# Shaping a minibinder against an IS200/IS605 family transposase

This site poses a problem of mixed chemistry: a binder has to cover aromatic and aliphatic side chains, spread over strands and helices, while accommodating charged residues and exposed backbone nearby. The target is an IS200/IS605 family transposase from a Planctomycetota bacterium, and the binder is a three-helix protein of 63 residues. All structures and binding outcomes here come from computer prediction, not measurement.

Target sequence: MGSTYYSVHVHVIFTCKDRRPLITPDIQSRIHKYISGICRKRDCHLVEGGGVDNHLHLLIGLSMTNAIADLLRDIKANSSRWVHETWPKQEFGWQDGYAAFSVSASMIARTRKYIRNQEEHHKKHSLEDELDGFLKMHGMVLNEDGSVSRAPLPEPDDSAAPDGAQDDGSD

Starting binder: SEEKEKVKKLLDAAEEIFEENLPGDPELRELLEQIKKIFEVSPDYDATKIAIAFFLYPLAEKQ

Co-folded model of the target and the binder:
């Protein structure tokens, strides 16, 4: 039997049903350890888990023997059941589906850092505020209707060219 | 649909930002292409926002 070498990582995102903020602080403090146990039973491992009140981020190292769809179905089904058993009066459910992205070795550290910092980032800024901030740094805005448009350009700086190429705006 | 159009506009914006700032980063290009491949076929605006915030995060870190 030959040797097989395997290192495959995915970054997975689930959202709560109807994007509602159903992940309470009590759930958040415990759910990643529970998910880690599910991963281990399938010879996968949870490298990093995080999220906020309405979605999770999971960085998962996959086994050679699992389809990611089977693993994620188990994670969603078993974690939902666990939440209902642990907090029987609390409404909870995942949205159907997930997003999964392959993660190269060089992106693992960046992905872990982002996931670890999710709760702290979102204490001060919503996802929409964070996204709008990134867009504004690059001359764009996130509109109230959810669309993205280009911000009005500032007036040109007349110091850049000595002759005729300038338009002196009135800022 | 409106959701498909909102997704497309957000993906286009993220690509424009990437091309202006880090066009030579093959890891971020691959991530952007994965995000586009998923959400152009199955539009989900809330999931796209989450993915694009993650994608743009390295640009905000100023490393």
């Amino acid at each position: 039997m030959g040797s097989t070498y395997y290192s495959v990582h995915v970054h997975v995102i689930f959202t709560c049903k109807d994007r509602r903020p159903l992940i309470t602080p009590d759930i958040q403090s415990r759910i990643h350890k529970y998910i880690s146990g599910i991963c281990r039973k399938r010879d996968c491992h949870l490298v990093e888990g995080g999220g906020v009140d309405n979605h999770l981020h999971l960085l998962i190292g996959l086994s050679m023997t699992n389809a990611i769809a089977d693993l994620l179905r188990d994670i969603k089904a078993n974690s939902s059941r666990w939440v209902h058993e642990t907090w029987p009066k609390q409404e909870f459910g995942w949205q159907d589906g997930y997003a999964a992205f392959s993660v190269s070795a060089s992106m693992i550290a960046r992905t872990r850092k982002y996931i670890r910092n999710q709760e702290e980032h979102h204490k001060k800024h919503s996802l929409e505020d964070e996204l709008d901030g990134f867009l504004k740094m690059h001359g764009m805005v996130l509109n109230e209707d959810g669309s993205v448009s280009r911000a009005p350009l500032p007036e040109p700086d007349d110091s850049a060219a000595p002759d005729g190429a300038q338009d002196d705006g009135s800022d | 649909s409106e959701e498909k159009e909102k997704v497309k506009k957000l993906l286009d914006a993220a690509e424009e930002i990437f091309e202006e700032n880090l066009p030579g980063d093959p890891e971020l290009r691959e991530l952007l292409e994965q995000i586009k491949k998923i959400f152009e076929v199955s539009p989900d605006y809330d999931a796209t926002k989450i993915a694009i915030a993650f994608f743009l995060y390295p640009l905000a870190e100023k490393q």

Each step makes its substitutions in the running best, initially the starting binder, and is compared with it.

## Step 1: D44N

Q: Binder D44, in the loop before helix 3, forms a salt bridge with target R19. What happens when it becomes asparagine?

A: The variant is predicted to bind far better and becomes the running best. N44 hydrogen-bonds to target T15 and rests against G97, while binder S42 gains a hydrogen bond to the target's Y98 backbone. The neutral amide probably seats this loop better.

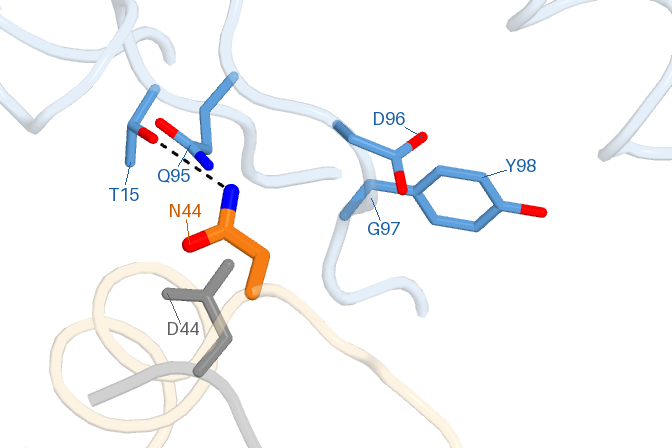
D44N near target T15, G97 and Y98, with the old binder overlaid on the new pose, the old side chain gray, the new one orange and target residues blue. These views use one predicted model apiece and draw its polar contacts as dashes; the description keeps to bonds found in a majority of the models.

## Step 2: A53V

Q: Binder A53, in helix 3, lies against target L131. How does the larger valine fare?

A: It scores below the running best and is dropped. V53 reaches target L127 and E130 as well as L131, but binder helix 1 loses contacts, including a salt bridge to target R150. That trade may explain the setback.

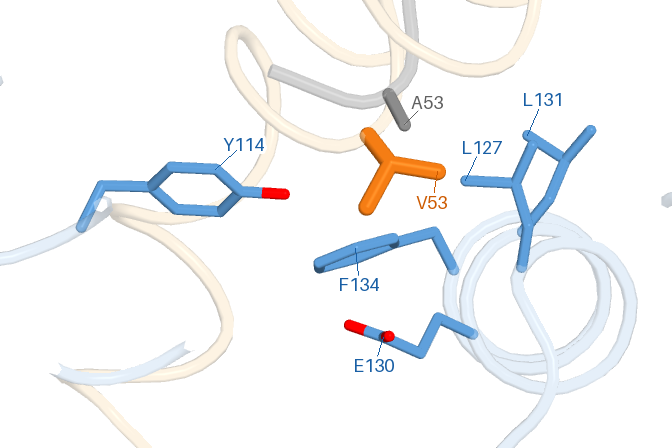
A53V beside target L127, E130 and L131.

## Step 3: L10I and E27D

Q: Binder L10, in helix 1, touches target L131 and L135. E27, in helix 2, hydrogen-bonds to target S104 and S106 and meets M107. What follows from substituting both?

A: Predicted binding is far worse, so neither stays. D27 keeps the same partners, whereas I10 shifts to target V148, and binder S42 loses its backbone hydrogen bond. The contacts cast suspicion on L10I without isolating it.

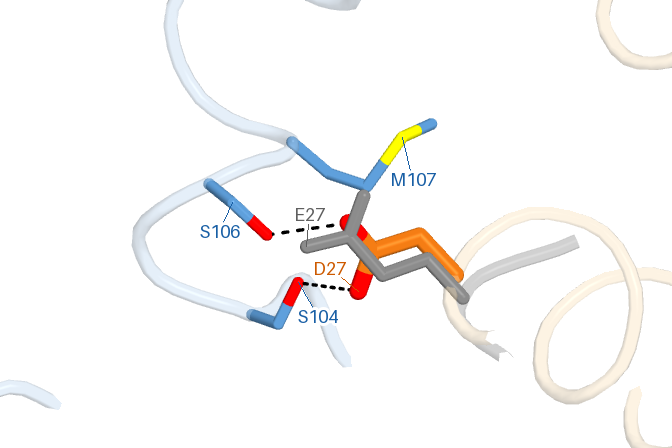
E27D near target S104, S106 and M107.

## Step 4: L10I and A53V

Q: Binder L10 and A53 both touch target L131, and L10 also meets L135. What if both become beta-branched?

A: The pair scores far below the running best and is discarded, with no reliable binding pose. A53V alone cost less, suggesting that isoleucine fits position 10 poorly.

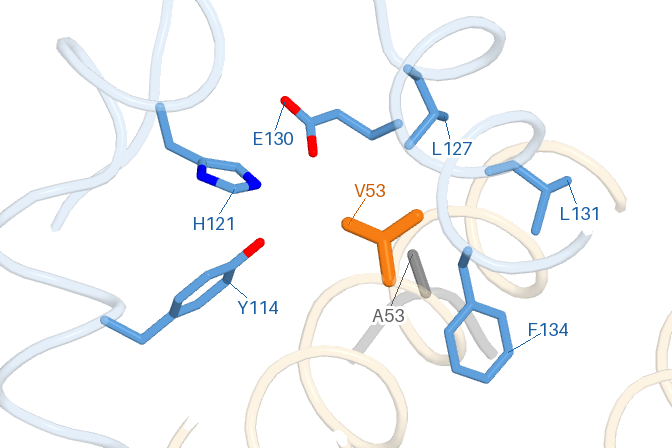
A53V among target L127, L131 and F134.

## Step 5: A53P and Y57R

Q: In binder helix 3, A53 touches target L131, and Y57 lies against target Y114 and F134. How do proline and arginine compare?

A: This variant is predicted to bind far worse and is rejected. Its placement on the target is uncertain. Proline may distort the helix and arginine removes an aromatic ring, so either could be responsible.

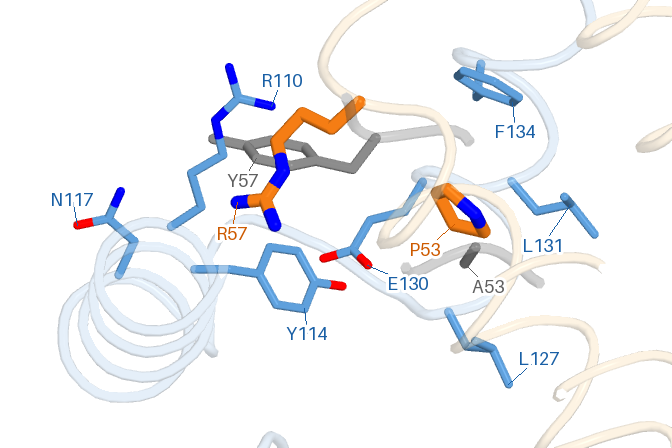
Y57R and A53P near target Y114, L131 and F134.

## Step 6: Y57K

Q: What does lysine alone do in place of binder Y57, the partner of target Y114 and F134?

A: It falls far below the running best in score, so tyrosine stays. No dependable pose emerges. A flexible, charged chain is probably a poor replacement for a ring among aromatic neighbours.

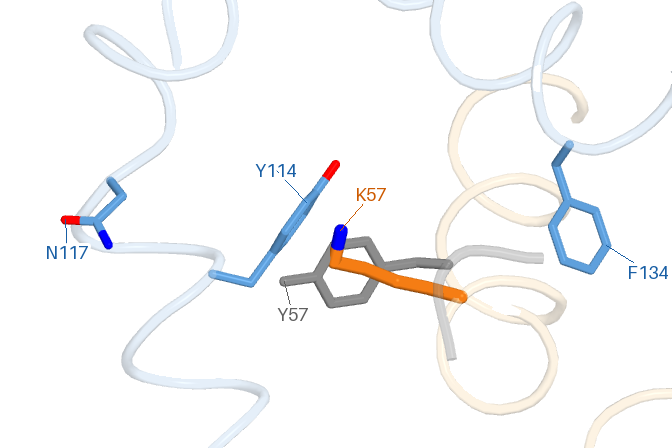
Y57K near target Y114 and F134.

## Step 7: L59H and Q63D

Q: Binder L59, late in helix 3, grazes target H138, and the terminal Q63 has no consistent partner. What do histidine and aspartate bring?

A: They bring far worse predicted binding and are dropped. H59 hydrogen-bonds to target R110 and D63 stays free, while binder K6 and S42 lose hydrogen bonds to the target backbone. The binder may have shifted, but neither substitution can be singled out.

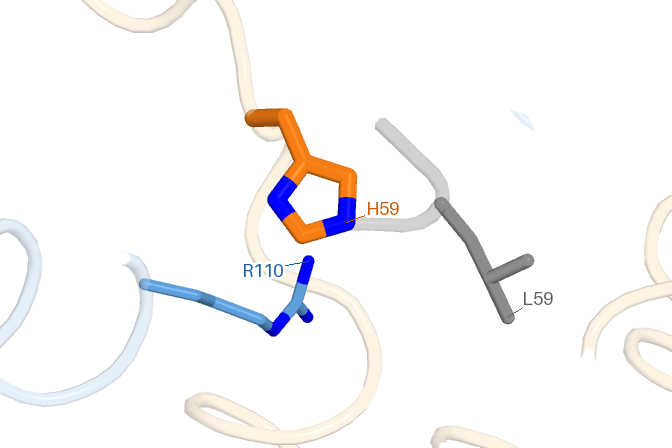
L59H near target R110, with the old binder overlaid on the new pose.

## Step 8: K49R

Q: Binder K49, in helix 3, touches target L127 and L131 and pairs with E128, close to the like-charged R19. Is arginine equivalent?

A: K49R scores far below the running best and is set aside, lacking a trustworthy pose. The charge is unchanged, so the bulkier guanidinium group may be hard to fit near target R19.

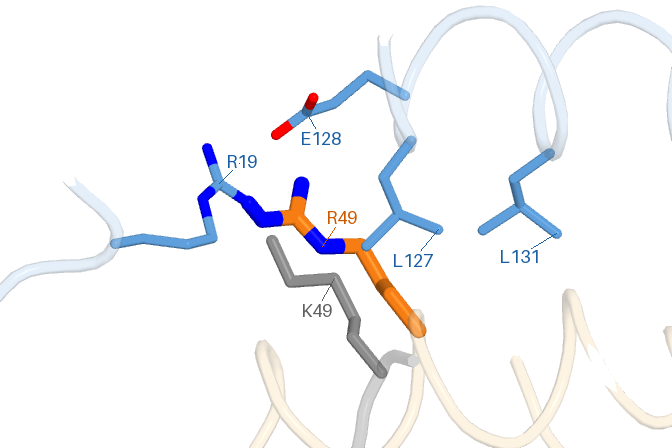
K49R among target R19, L127, E128 and L131.

## Step 9: L31E

Q: Binder L31, in helix 2, rests on target F101. What is the effect of glutamate?

A: Binding is predicted to be far worse, and leucine remains. The variant has no well-defined placement, plausibly because covering a phenyl ring with a carboxylate costs hydration and sacrifices hydrophobic contact.

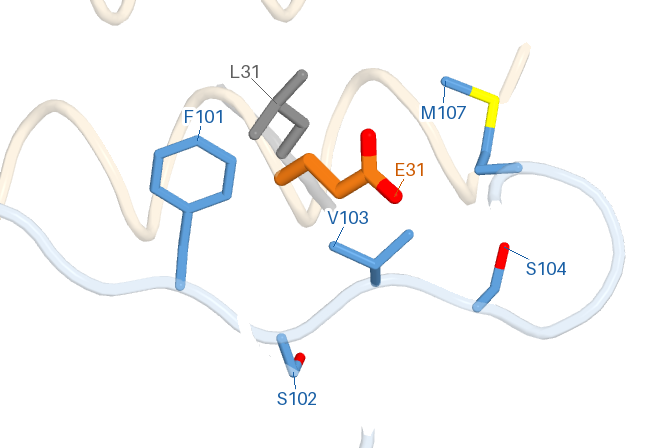
L31E near target F101 and M107, with the variant overlaid on the earlier design's pose.

## Step 10: I52M and L56I

Q: In binder helix 3, I52 brushes target L131 and L56 leans on target F134. What happens with different hydrophobic shapes?

A: The pair scores far below the running best and is not kept. No reliable pose is available to explain why. Shape may matter as much as hydrophobicity at one or both positions.

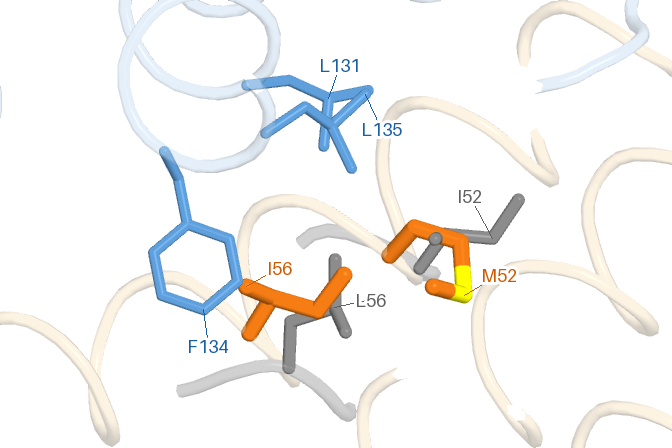
L56I and I52M near target L131, F134 and L135.

## Step 11: K4R and A53V

Q: Binder K4, in helix 1, has no regular target contact, and A53 touches target L131. How do arginine and valine perform together?

A: The combination is predicted to bind better and becomes the running best. V53 meets target L127, E130, L131 and F134, plausibly filling the space more fully, while R4 stays off the interface. Valine alone scored worse, and the contacts do not explain how K4R reverses that.

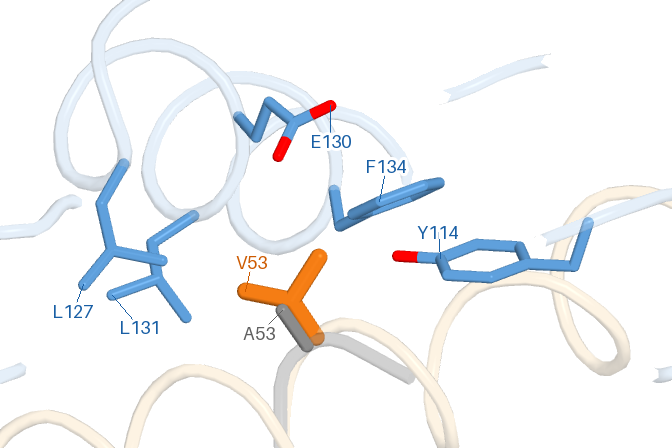
A53V with target L127, E130, L131 and F134.

## Step 12: P58M

Q: Binder P58, inside helix 3, only skims target R110. What does methionine change?

A: P58M scores above the running best and is carried forward. M58 lies against target M107, R110 and Y114. Its long side chain probably covers surface that proline cannot reach, and the restored backbone NH may steady the helix.

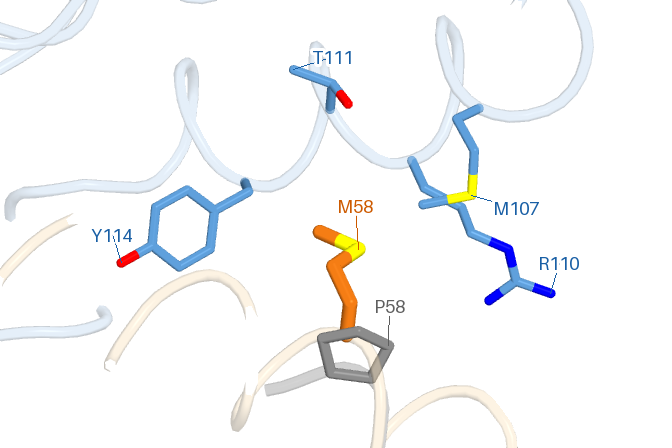
P58M near target M107, R110 and Y114.

## Step 13: F54P

Q: Binder F54, in helix 3, contacts target H11, F101, T111 and Y114. What results from proline here?

A: The design is predicted to bind worse, so phenylalanine stays. P54 retains target H11 and Y114 but loses F101 and T111. It likely underfills the site and may strain the helix.

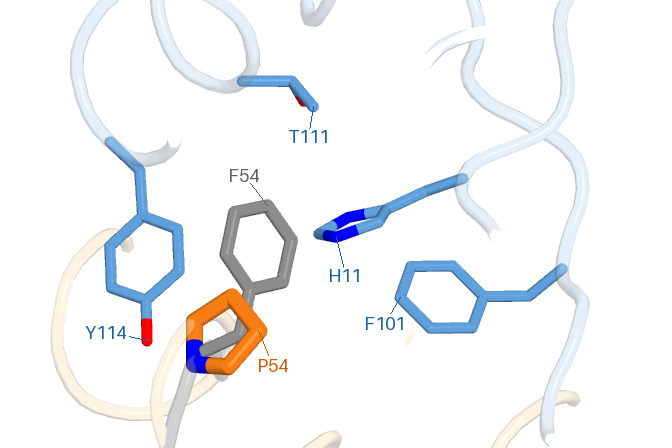
F54P among target H11, F101, T111 and Y114.

## Step 14: D46Q

Q: Binder D46, early in helix 3, forms a salt bridge with target R19. How does neutral glutamine compare?

A: It scores about level with the running best and is not adopted. Q46 touches target T15 and R19, and binder E3 now pairs with R19, perhaps compensating for the lost bridge.

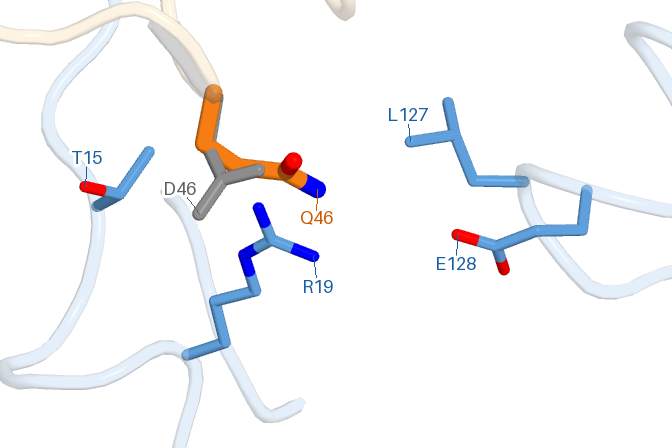
D46Q near target T15 and R19.

## Step 15: A13S and I38V

Q: Binder A13, in helix 1, touches target V148, and I38, in helix 2, covers target A99 and F101. What do serine and valine do?

A: Predicted binding is essentially unchanged, and the running best stands. S13 grazes target L135, M140 and V148, while V38 keeps only A99. Binder A51 now meets target F101, possibly offsetting that loss.

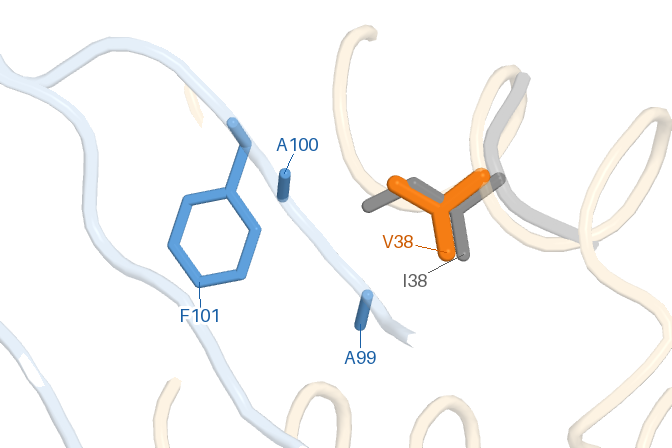
I38V beside target A99, A100 and F101.

## Step 16: K9Q

Q: Binder K9, in helix 1, rests against target S147. What if it becomes glutamine?

A: The variant scores much the same, and lysine is retained. Q9 still touches target S147 and adds packing and a backbone hydrogen bond with V148. That bond may merely replace one with water.

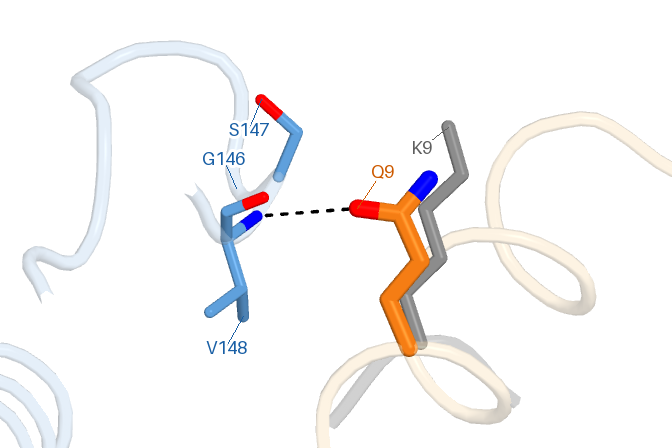
K9Q near target G146, S147 and V148.

## Step 17: E27D and I38Q

Q: In binder helix 2, E27 hydrogen-bonds to target S106 and touches M107, while I38 covers target A99 and F101. How do aspartate and glutamine fare?

A: They are predicted to bind about as well and are not taken up. D27 keeps its partners and adds target S104. Q38 still touches target F101 and hydrogen-bonds to the A100 backbone, so a polar side chain seems tolerable where it finds a partner.

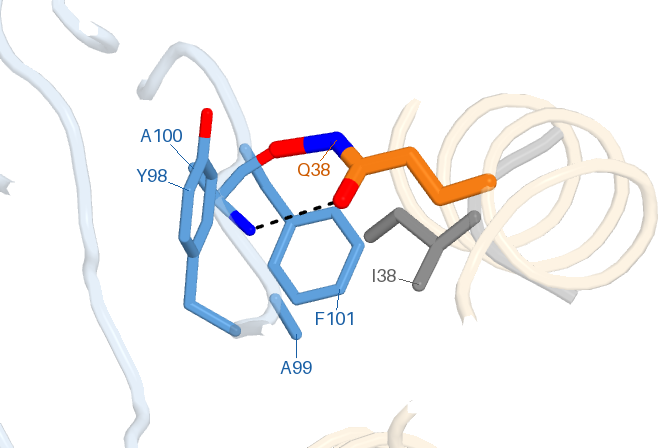
I38Q near target A99, A100 and F101.

## The resulting design

The overall best carries K4R, D44N, A53V and P58M. It is predicted to bind far better than the starting binder, with a confidently modelled interface.

Final binder: SEEREKVKKLLDAAEEIFEENLPGDPELRELLEQIKKIFEVSPNYDATKIAIVFFLYMLAEKQ

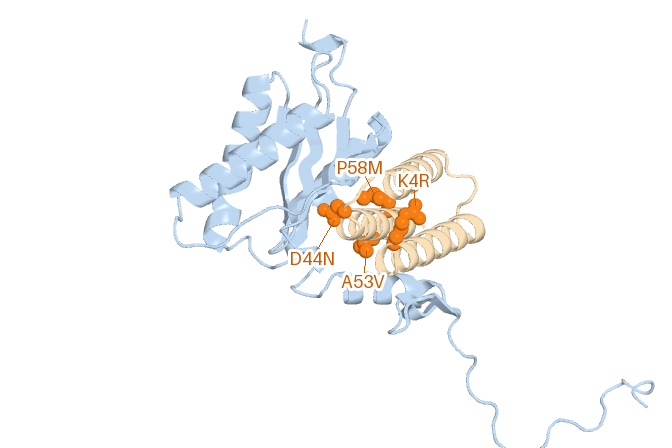
The final complex, with the target pale blue, the binder pale orange and side chains that differ from the start as orange spheres.

## What this target wants

The predictions favor a hydrophobic face on binder helix 3: aromatic F54 and Y57 against target Y114, long nonpolar M58 toward target M107, and I50, V53 and L56 along the target helix bearing L127 and F134. Valine at 53 helps only alongside K4R in these comparisons. Binder L31 covers target F101, and leucine appears preferable to isoleucine at position 10.

Among polar contacts, the predictions favor neutral N44 beside target T15 and G97, and K49 paired with target E128. Binder positions 9, 13, 27, 38 and 46 look more tolerant, though some were varied only in pairs.

The substitutions to avoid, by prediction, are glutamate at 31, lysine at 57, arginine at 49 and proline at 54, along with the pairs A53P/Y57R, I52M/L56I and L59H/Q63D. Preserving charge or hydrophobicity does not by itself preserve the modelled fit.